The target is the signal transduction protein TRAP from Bacillales.

Target sequence: MIKAVNTIRIKKGTADEIAEKFNKAKSVHTFDGFVLMEVLIKENTEEFDEIQVCTTWEDHASFEAWRESRATRKAHEAQNNPKDDKAESPILGTELTTYEVHVQHHPAG

Starting nanobody, numbered sequentially rather than by an antibody scheme: QVQLQESGGGLVQAGGSLRLSCAASGSIISNNFFGWYRQAPGKQREFVAISEDKIAYYAGSVKGRFTISRDNAKNTVYLQMNSLEPEDTAVYYCNVDIFFFEYWGQGTQVTVSA

Predicted structure:
């Protein structure tokens, strides 16, 4: 079981607005091997806001299959719907980290 | 703030090669979708190539001739263009797609003469 964590640094004051955009599930929950998705807003930040988009998968193969499907869909959209120039966004940087989920505990019965 | 800067454009004869570069400010190249698009005069901007990690997709008109690649340590994405044709003449733009936000460079002109 693996957890993929995409850490997103954004301009101060924008975290709630950006995190809310994830409120609509983007079909990731329908993929084989999907376990959980969480969007976290970091508390007590000073210079930047921070969001973590976390997905948990049964194995690396399931995660990679989802990434390939997303890449294919993105390329198809780009071919059929040329993108317009867009206004400045609040994102300052991103980092993806993957973790092996070694231990989990759930509520008792 | 994320900024993208293209370079490597220019004038080349048909059959020639060029390598475009797109340098990003900040560590955003790894694990995000990066793409190249082009816009010829009087046409809409069209897809050329897109990549995430080790996966790459190409428009049919350039497949086998163009190769997208990246150097994560330099925060730079490349487009190697071989066997260039006059129809490849356009302003080439790099793009990065981070969730709901898109970043575009200013463009670099590629002109392929007969």

All structures and outcomes below reflect how a predictive model sees the interface, and none is a laboratory measurement.

The first mutant is F33V+E52Y. In the parent sequence, F33 in CDR1 lies against the target's helical R70, A71 and K74, while E52 in CDR2 forms salt bridges with target R67 and R70. Predicted binding is about unchanged, so the parent stays. V33 reaches only target K74, and Y52 rests on target R67, E68 and A71. New bonds from binder N95 and E102 to target K74 may offset the lost salt bridges.

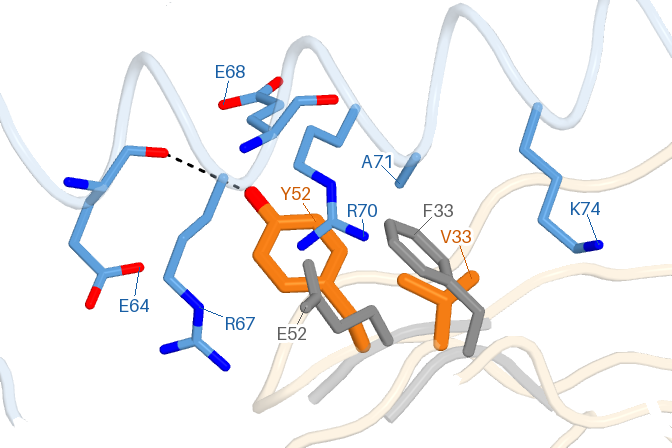
F33V+E52Y near target R67, R70, A71 and K74, with old side chains in gray, new ones in orange and target residues in blue. These views use one predicted model apiece and draw its polar contacts as dashes; the text goes by what most predictions agree on, which may be fewer bonds.

I55->V shortens a CDR2 side chain that touches target E68. The mutant is expected to bind about as well as the parent and is not kept. V55 only grazes target E68 and A71, which suggests that the original contact contributes little.

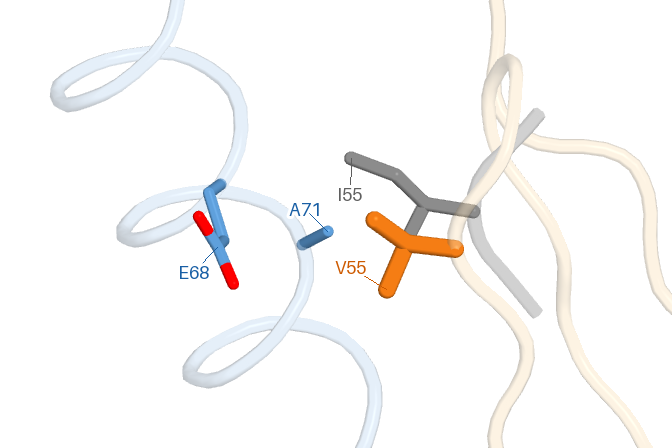
I55->V beside target E68 and A71.

Y58F+F100L changes a CDR2 residue with no stable target contact and a CDR3 ring that lies against target K21, F22 and K26. No clear change in binding is predicted, and the parent stands. F58 remains out of contact, and L100 retains only target F22. Binder V2 gains a backbone hydrogen bond with target I91, and binder D97 a salt bridge with target R70, possibly compensating.

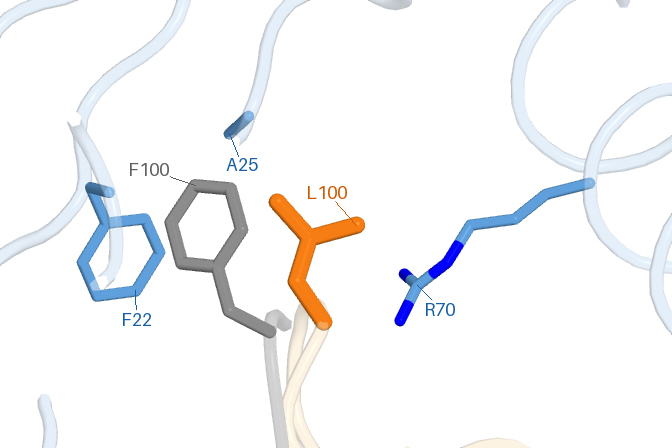
F100->L near target F22, A25 and R70, with the old binder laid onto the new pose.

F99->M replaces a CDR3 ring that contacts target N6, I8, F22 and V53, a largely hydrophobic patch. Expected binding stays level, and the mutation is dropped. The pose shifts, with the flexible methionine still reaching target N6 and V53. Binder N32 loses its hydrogen bond to target T94 while binder D97 pairs with target R70, perhaps an even trade.

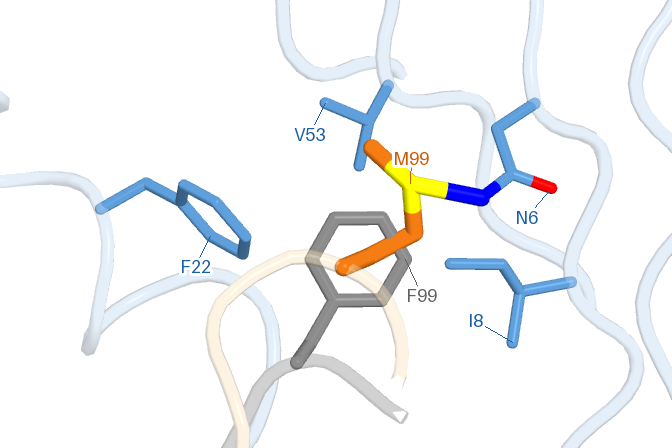
F99->M among target N6, I8, F22 and V53.

F99->A removes nearly all of the same side chain from that patch. This mutant is also predicted to match the parent, which is retained. A99 touches only target F22. Although the phenylalanine fills the patch well, its bulk appears dispensable in this background.

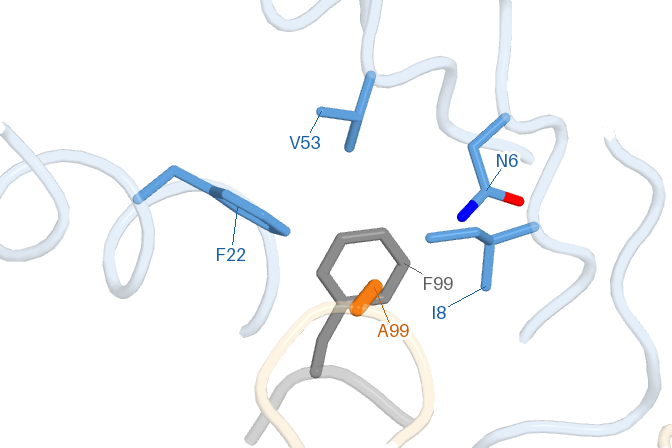
F99->A with target N6, I8, F22 and V53.

N31->G removes a CDR1 side chain that rests on L96 in a target strand. The mutation is predicted to boost binding, and the mutant becomes the parent sequence. G31 only brushes target N6 and L96, while binder V2 gains contact with target I91 and binder I50 loses target A75. These contacts do not readily explain the gain, but glycine's small size and backbone freedom may let CDR1 settle more comfortably.

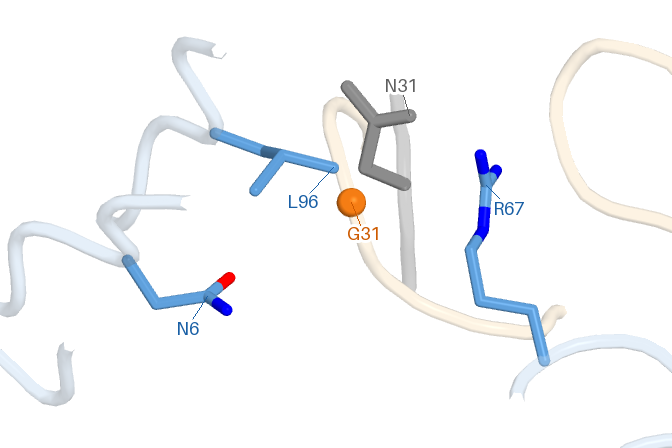
N31->G near target N6, R67 and L96.

G31L+F99P alters both that glycine, which lightly touches target N6 and L96, and the ring in the patch around target F22 and V53. The mutant is expected to be a much weaker binder and is discarded. The model cannot place it with confidence, so no new contacts can be assigned. Leucine may crowd CDR1, or proline may distort the CDR3 backbone in a way that alanine and methionine do not.

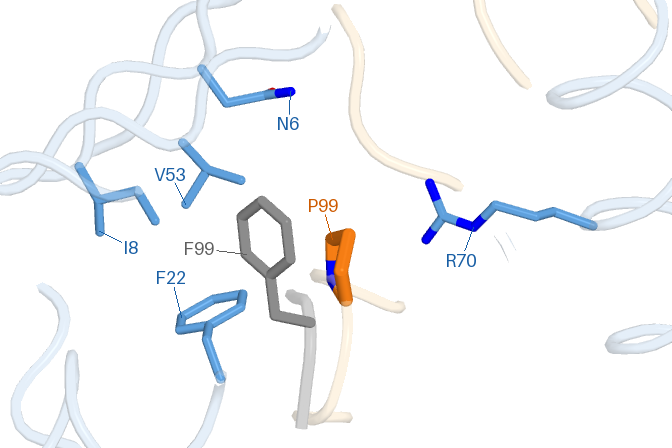
F99->P near target N6, I8, F22, V53 and R70, with the mutant laid onto the parent's pose.

S30H+F33Y changes two CDR1 residues: S30 hydrogen-bonds to the backbone of target L96, and F33 lies against target R70, A71 and K74. Predicted binding holds steady, and neither mutation is carried forward. H30 keeps the bond and leans on target L96. Y33 preserves the ring's contacts and adds a hydrogen bond to the backbone of target R67. Why these additions bring no clear benefit is not evident.

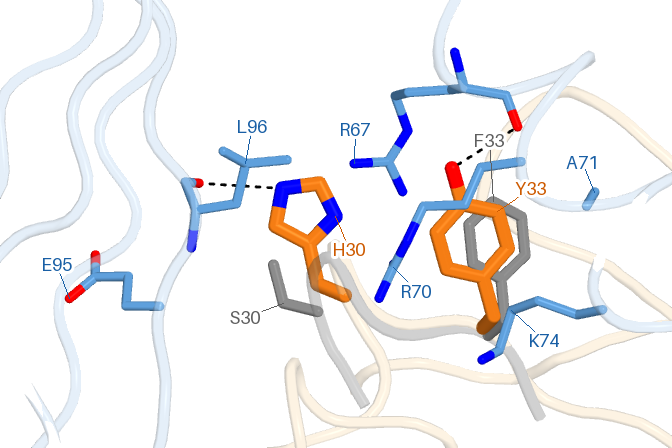
S30H+F33Y with target R67, R70, A71, K74, E95 and L96.

I98->F enlarges a CDR3 side chain that contacts target I91 and T94. It is predicted to diminish binding and is rejected. F98 touches the same residues, but binder V2 loses contact with target I91. The ring may be too bulky for a space shared with the binder's N-terminus.

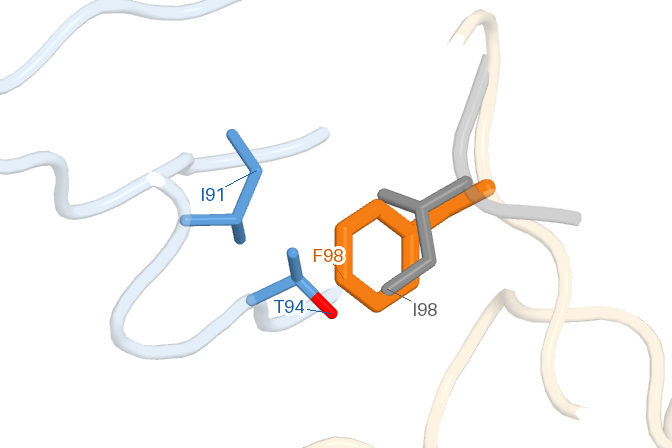
I98->F against target I91 and T94.

F33Y+Y57K changes the ring lying on target R70, A71 and K74 together with a CDR2 tyrosine that touches target A71. This mutant is expected to be a much stronger binder and becomes the new parent. Y33 hydrogen-bonds to both the backbone and side chain of target R67, and K57 forms a salt bridge with target E68. Binder S30 also gains a backbone hydrogen bond to target T94, and framework residues Y37 and F47 reach target Q79. Because F33->Y was neutral alongside S30->H, the new charge pair may be important, but neither mutation is tested alone.

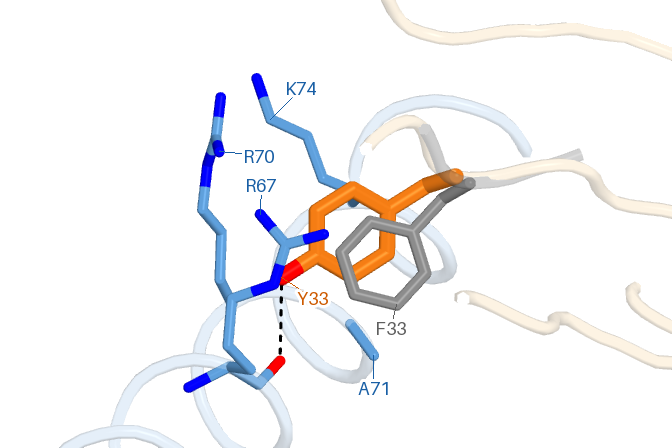
F33->Y with target R67, R70, A71 and K74.

I28V+E52W trims a CDR1 residue that skims target I91, G93 and T94, and replaces the glutamate paired with target R67. The mutant is expected to bind much like the parent and is set aside. V28 remains peripheral, while W52 spreads over target R67, E68 and A71. As with tyrosine at this position, aromatic packing may stand in for the salt bridge.

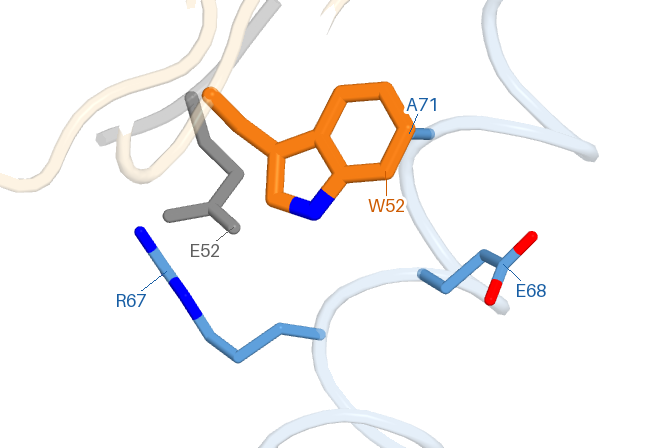
E52->W beside target R67, E68 and A71.

I50W+D97E changes a CDR2 residue seated on target A71, K74 and A75 and the CDR3 aspartate paired with target K74. Together they are predicted to diminish binding sharply, so the parent stays. E97 keeps the salt bridge, but W50 makes only slight contact with target A71, and binder Y37 and F47 lose target Q79. Tryptophan probably fits poorly against this close-lying helix, although the longer acid could also contribute.

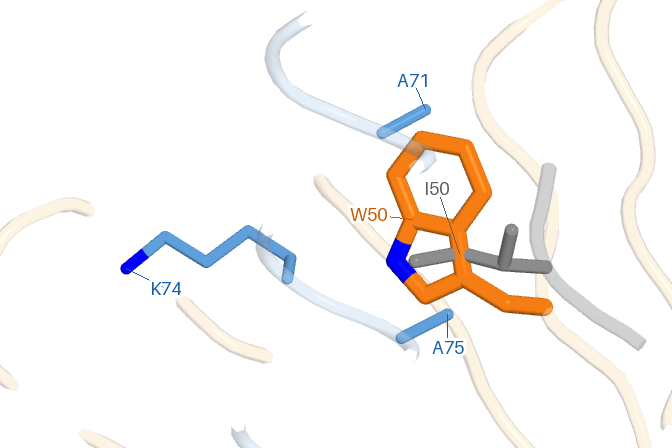
I50->W facing target A71, K74 and A75.

E52->W alone again replaces the salt-bridge partner of target R67. Binding is predicted to be essentially the same, and E52 is retained. W52 covers target R67, E68 and A71, while binder I50 loses target A75 and binder I55 loses target R67. This supports the inference that position 52 can use either charge or aromatic surface.

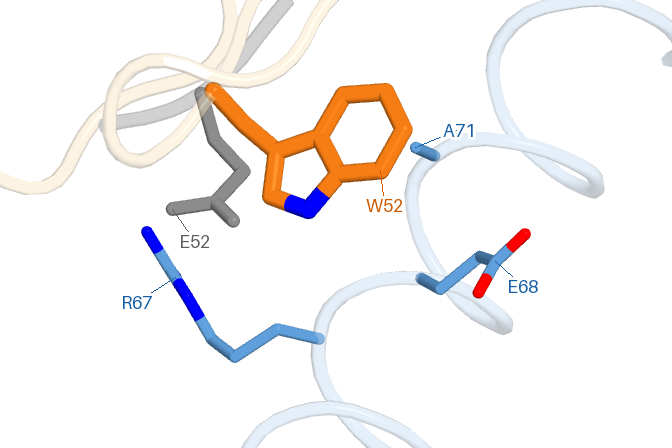
The single mutation E52->W with target R67, E68 and A71.

F101R+E102Q changes neighbouring CDR3 residues. F101 sits among target I18, D85, P90 and I91, and E102 hydrogen-bonds with the target loop at K83 and D85. A weaker binder is expected, and the mutant is not kept. Q102 preserves the glutamate's contacts, whereas R101 loses target I18 and I91 and brings its positive charge near target K21. Lost hydrophobic packing and repulsion make the arginine the likelier cause.

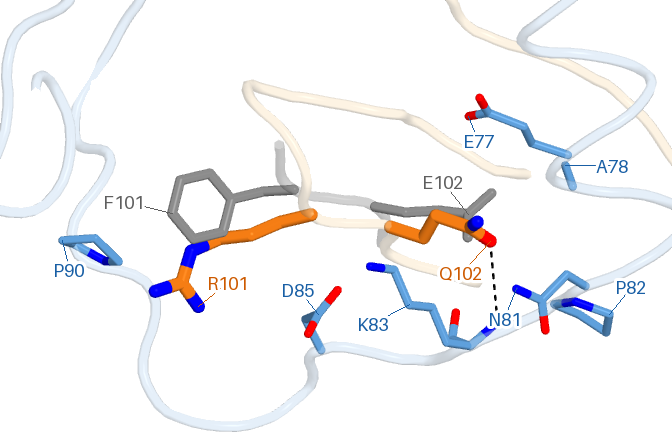
F101R+E102Q near target P82, K83, D85 and P90.

F100->Y adds a hydroxyl to a residue that lies against target K21, F22 and K26 and bonds through its backbone to target K83. The mutation is predicted to diminish binding greatly and is discarded. Y100 keeps the packing and hydrogen-bonds to the backbone of target K21, but the K83 bond disappears, as do the bonds from binder S30 to target T94 and L96. Accommodating the hydroxyl may displace the binder, a demand that the smaller leucine would not have made in the earlier parent.

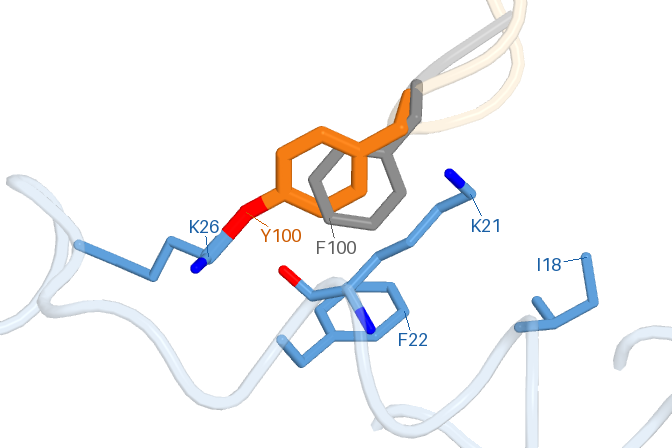
F100->Y with target I18, K21, F22 and K26.

F101->K replaces only the ring that sits among target I18, D85, P90 and I91. The result is expected to be a far weaker binder, and F101 stays. K101 loses all of that packing and lies near the like-charged target K21. Together with the arginine mutant, this suggests that the site needs a hydrophobic side chain and tolerates positive charge poorly.

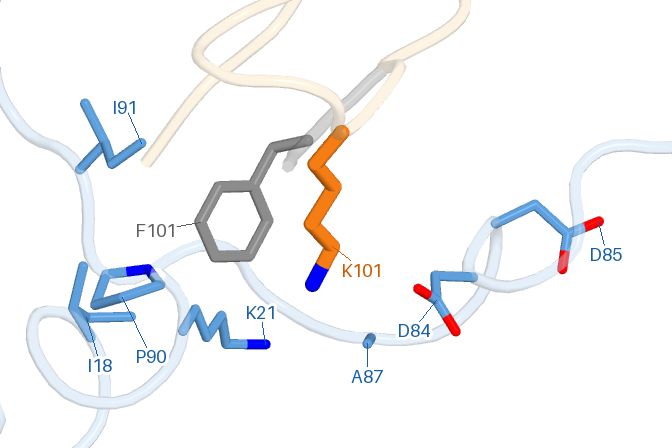
F101->K near target I18, K21, D85, P90 and I91.

G31Q+E102I changes the glycine, whose backbone now hydrogen-bonds to target R67, and the glutamate that engages target K83 and D85. The pair is predicted to diminish binding substantially and is rejected. Q31 bonds to target R67 and touches target L96, but binder S27 and S30 lose their backbone bonds to target T94. I102 keeps the backbone bonds to target D85 and loses target K83. Crowding in CDR1, the missing polar side chain at 102, or both could be responsible.

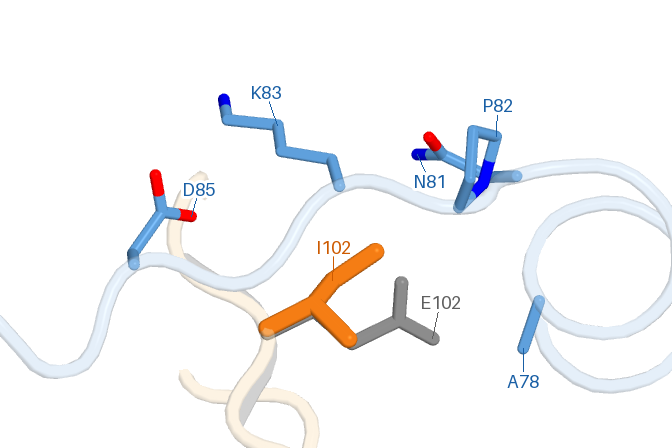
E102->I beside target N81, P82, K83 and D85.

F34->V shrinks a CDR1 residue that makes no lasting target contact. This mutant is expected to be a weaker binder, so the parent is unchanged. V34 also stays clear of the target, yet binder S30 loses its bonds to target T94 and L96, and binder V2 loses target I91. The phenylalanine probably supports the shape of CDR1 from within the nanobody.

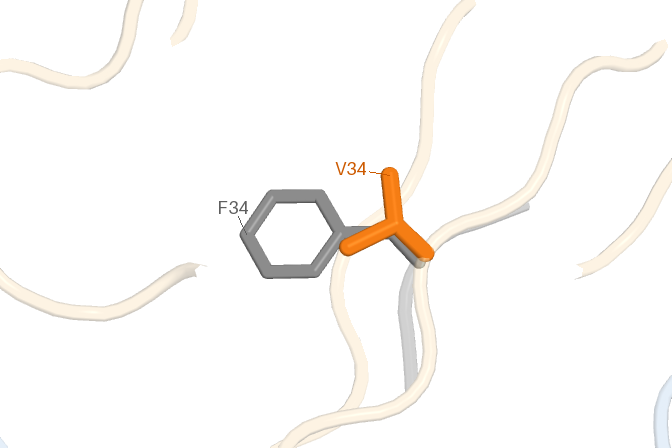
F34->V, with no target residue close enough to be drawn.

Y33I+D97Y replaces the tyrosine bonded to target R67 and the aspartate paired with target K74. The combination is predicted to diminish binding severely and is not adopted. I33 touches target R70 and A71 but cannot make the side-chain hydrogen bonds, and Y97 rests on target K74 without a salt bridge. Binder S30 also loses its bonds to the target strand. The loss of these polar anchors is a plausible cause, though their shares cannot be separated.

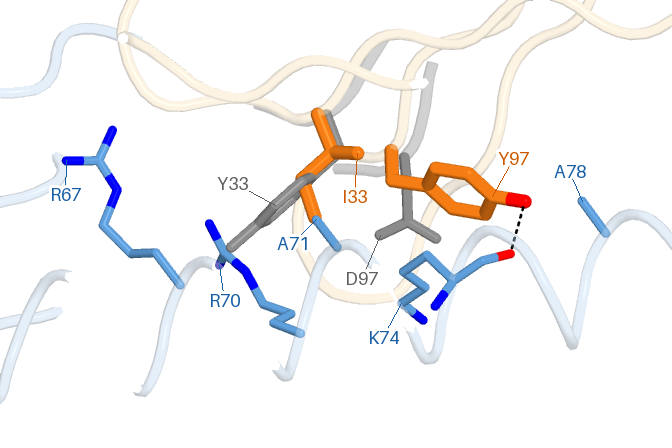
Y33I+D97Y with target R67, R70, A71, K74 and A78.

The best design overall is N31G+F33Y+Y57K, which has a confidently modelled interface and is expected to be a much stronger binder than the starting nanobody.

Final sequence: QVQLQESGGGLVQAGGSLRLSCAASGSIISGNYFGWYRQAPGKQREFVAISEDKIAKYAGSVKGRFTISRDNAKNTVYLQMNSLEPEDTAVYYCNVDIFFFEYWGQGTQVTVSA

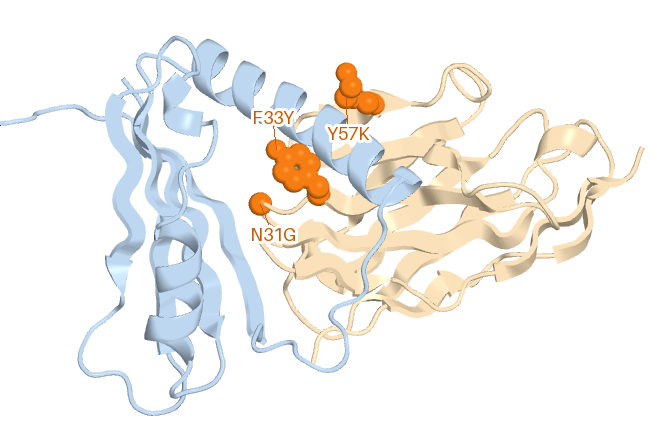
The whole final complex, with the target in pale blue, the binder in pale orange and side chains that differ from the start as orange spheres.

Along the target helix, the predictions favor a binder that combines Y33, hydrogen-bonded to target R67, with K57 opposite target E68. The same design holds a compact hydrophobic residue at 50 against target A71 and A75, and an acid at 97 opposite target K74. They also favor glycine at 31 and phenylalanine at 34, which appear to help CDR1 bond to the target strand at T94 and L96. In CDR3, the preferred residues are isoleucine at 98 against target I91, phenylalanine at 100 against target F22, and a hydrophobic ring at 101 among target I18, P90 and I91. A polar side chain at 102 maintains contact with target K83.

Binder positions 52, 55 and 99 look more tolerant, accepting aromatics, valine, and methionine or alanine, respectively. The predictions argue against positive charge at 101, tyrosine at 100, an aromatic ring at 98 and valine at 34. Tryptophan at 50, proline at 99, large side chains at 31 and loss of the acid at 97 also warrant caution, although each appears only alongside another mutation.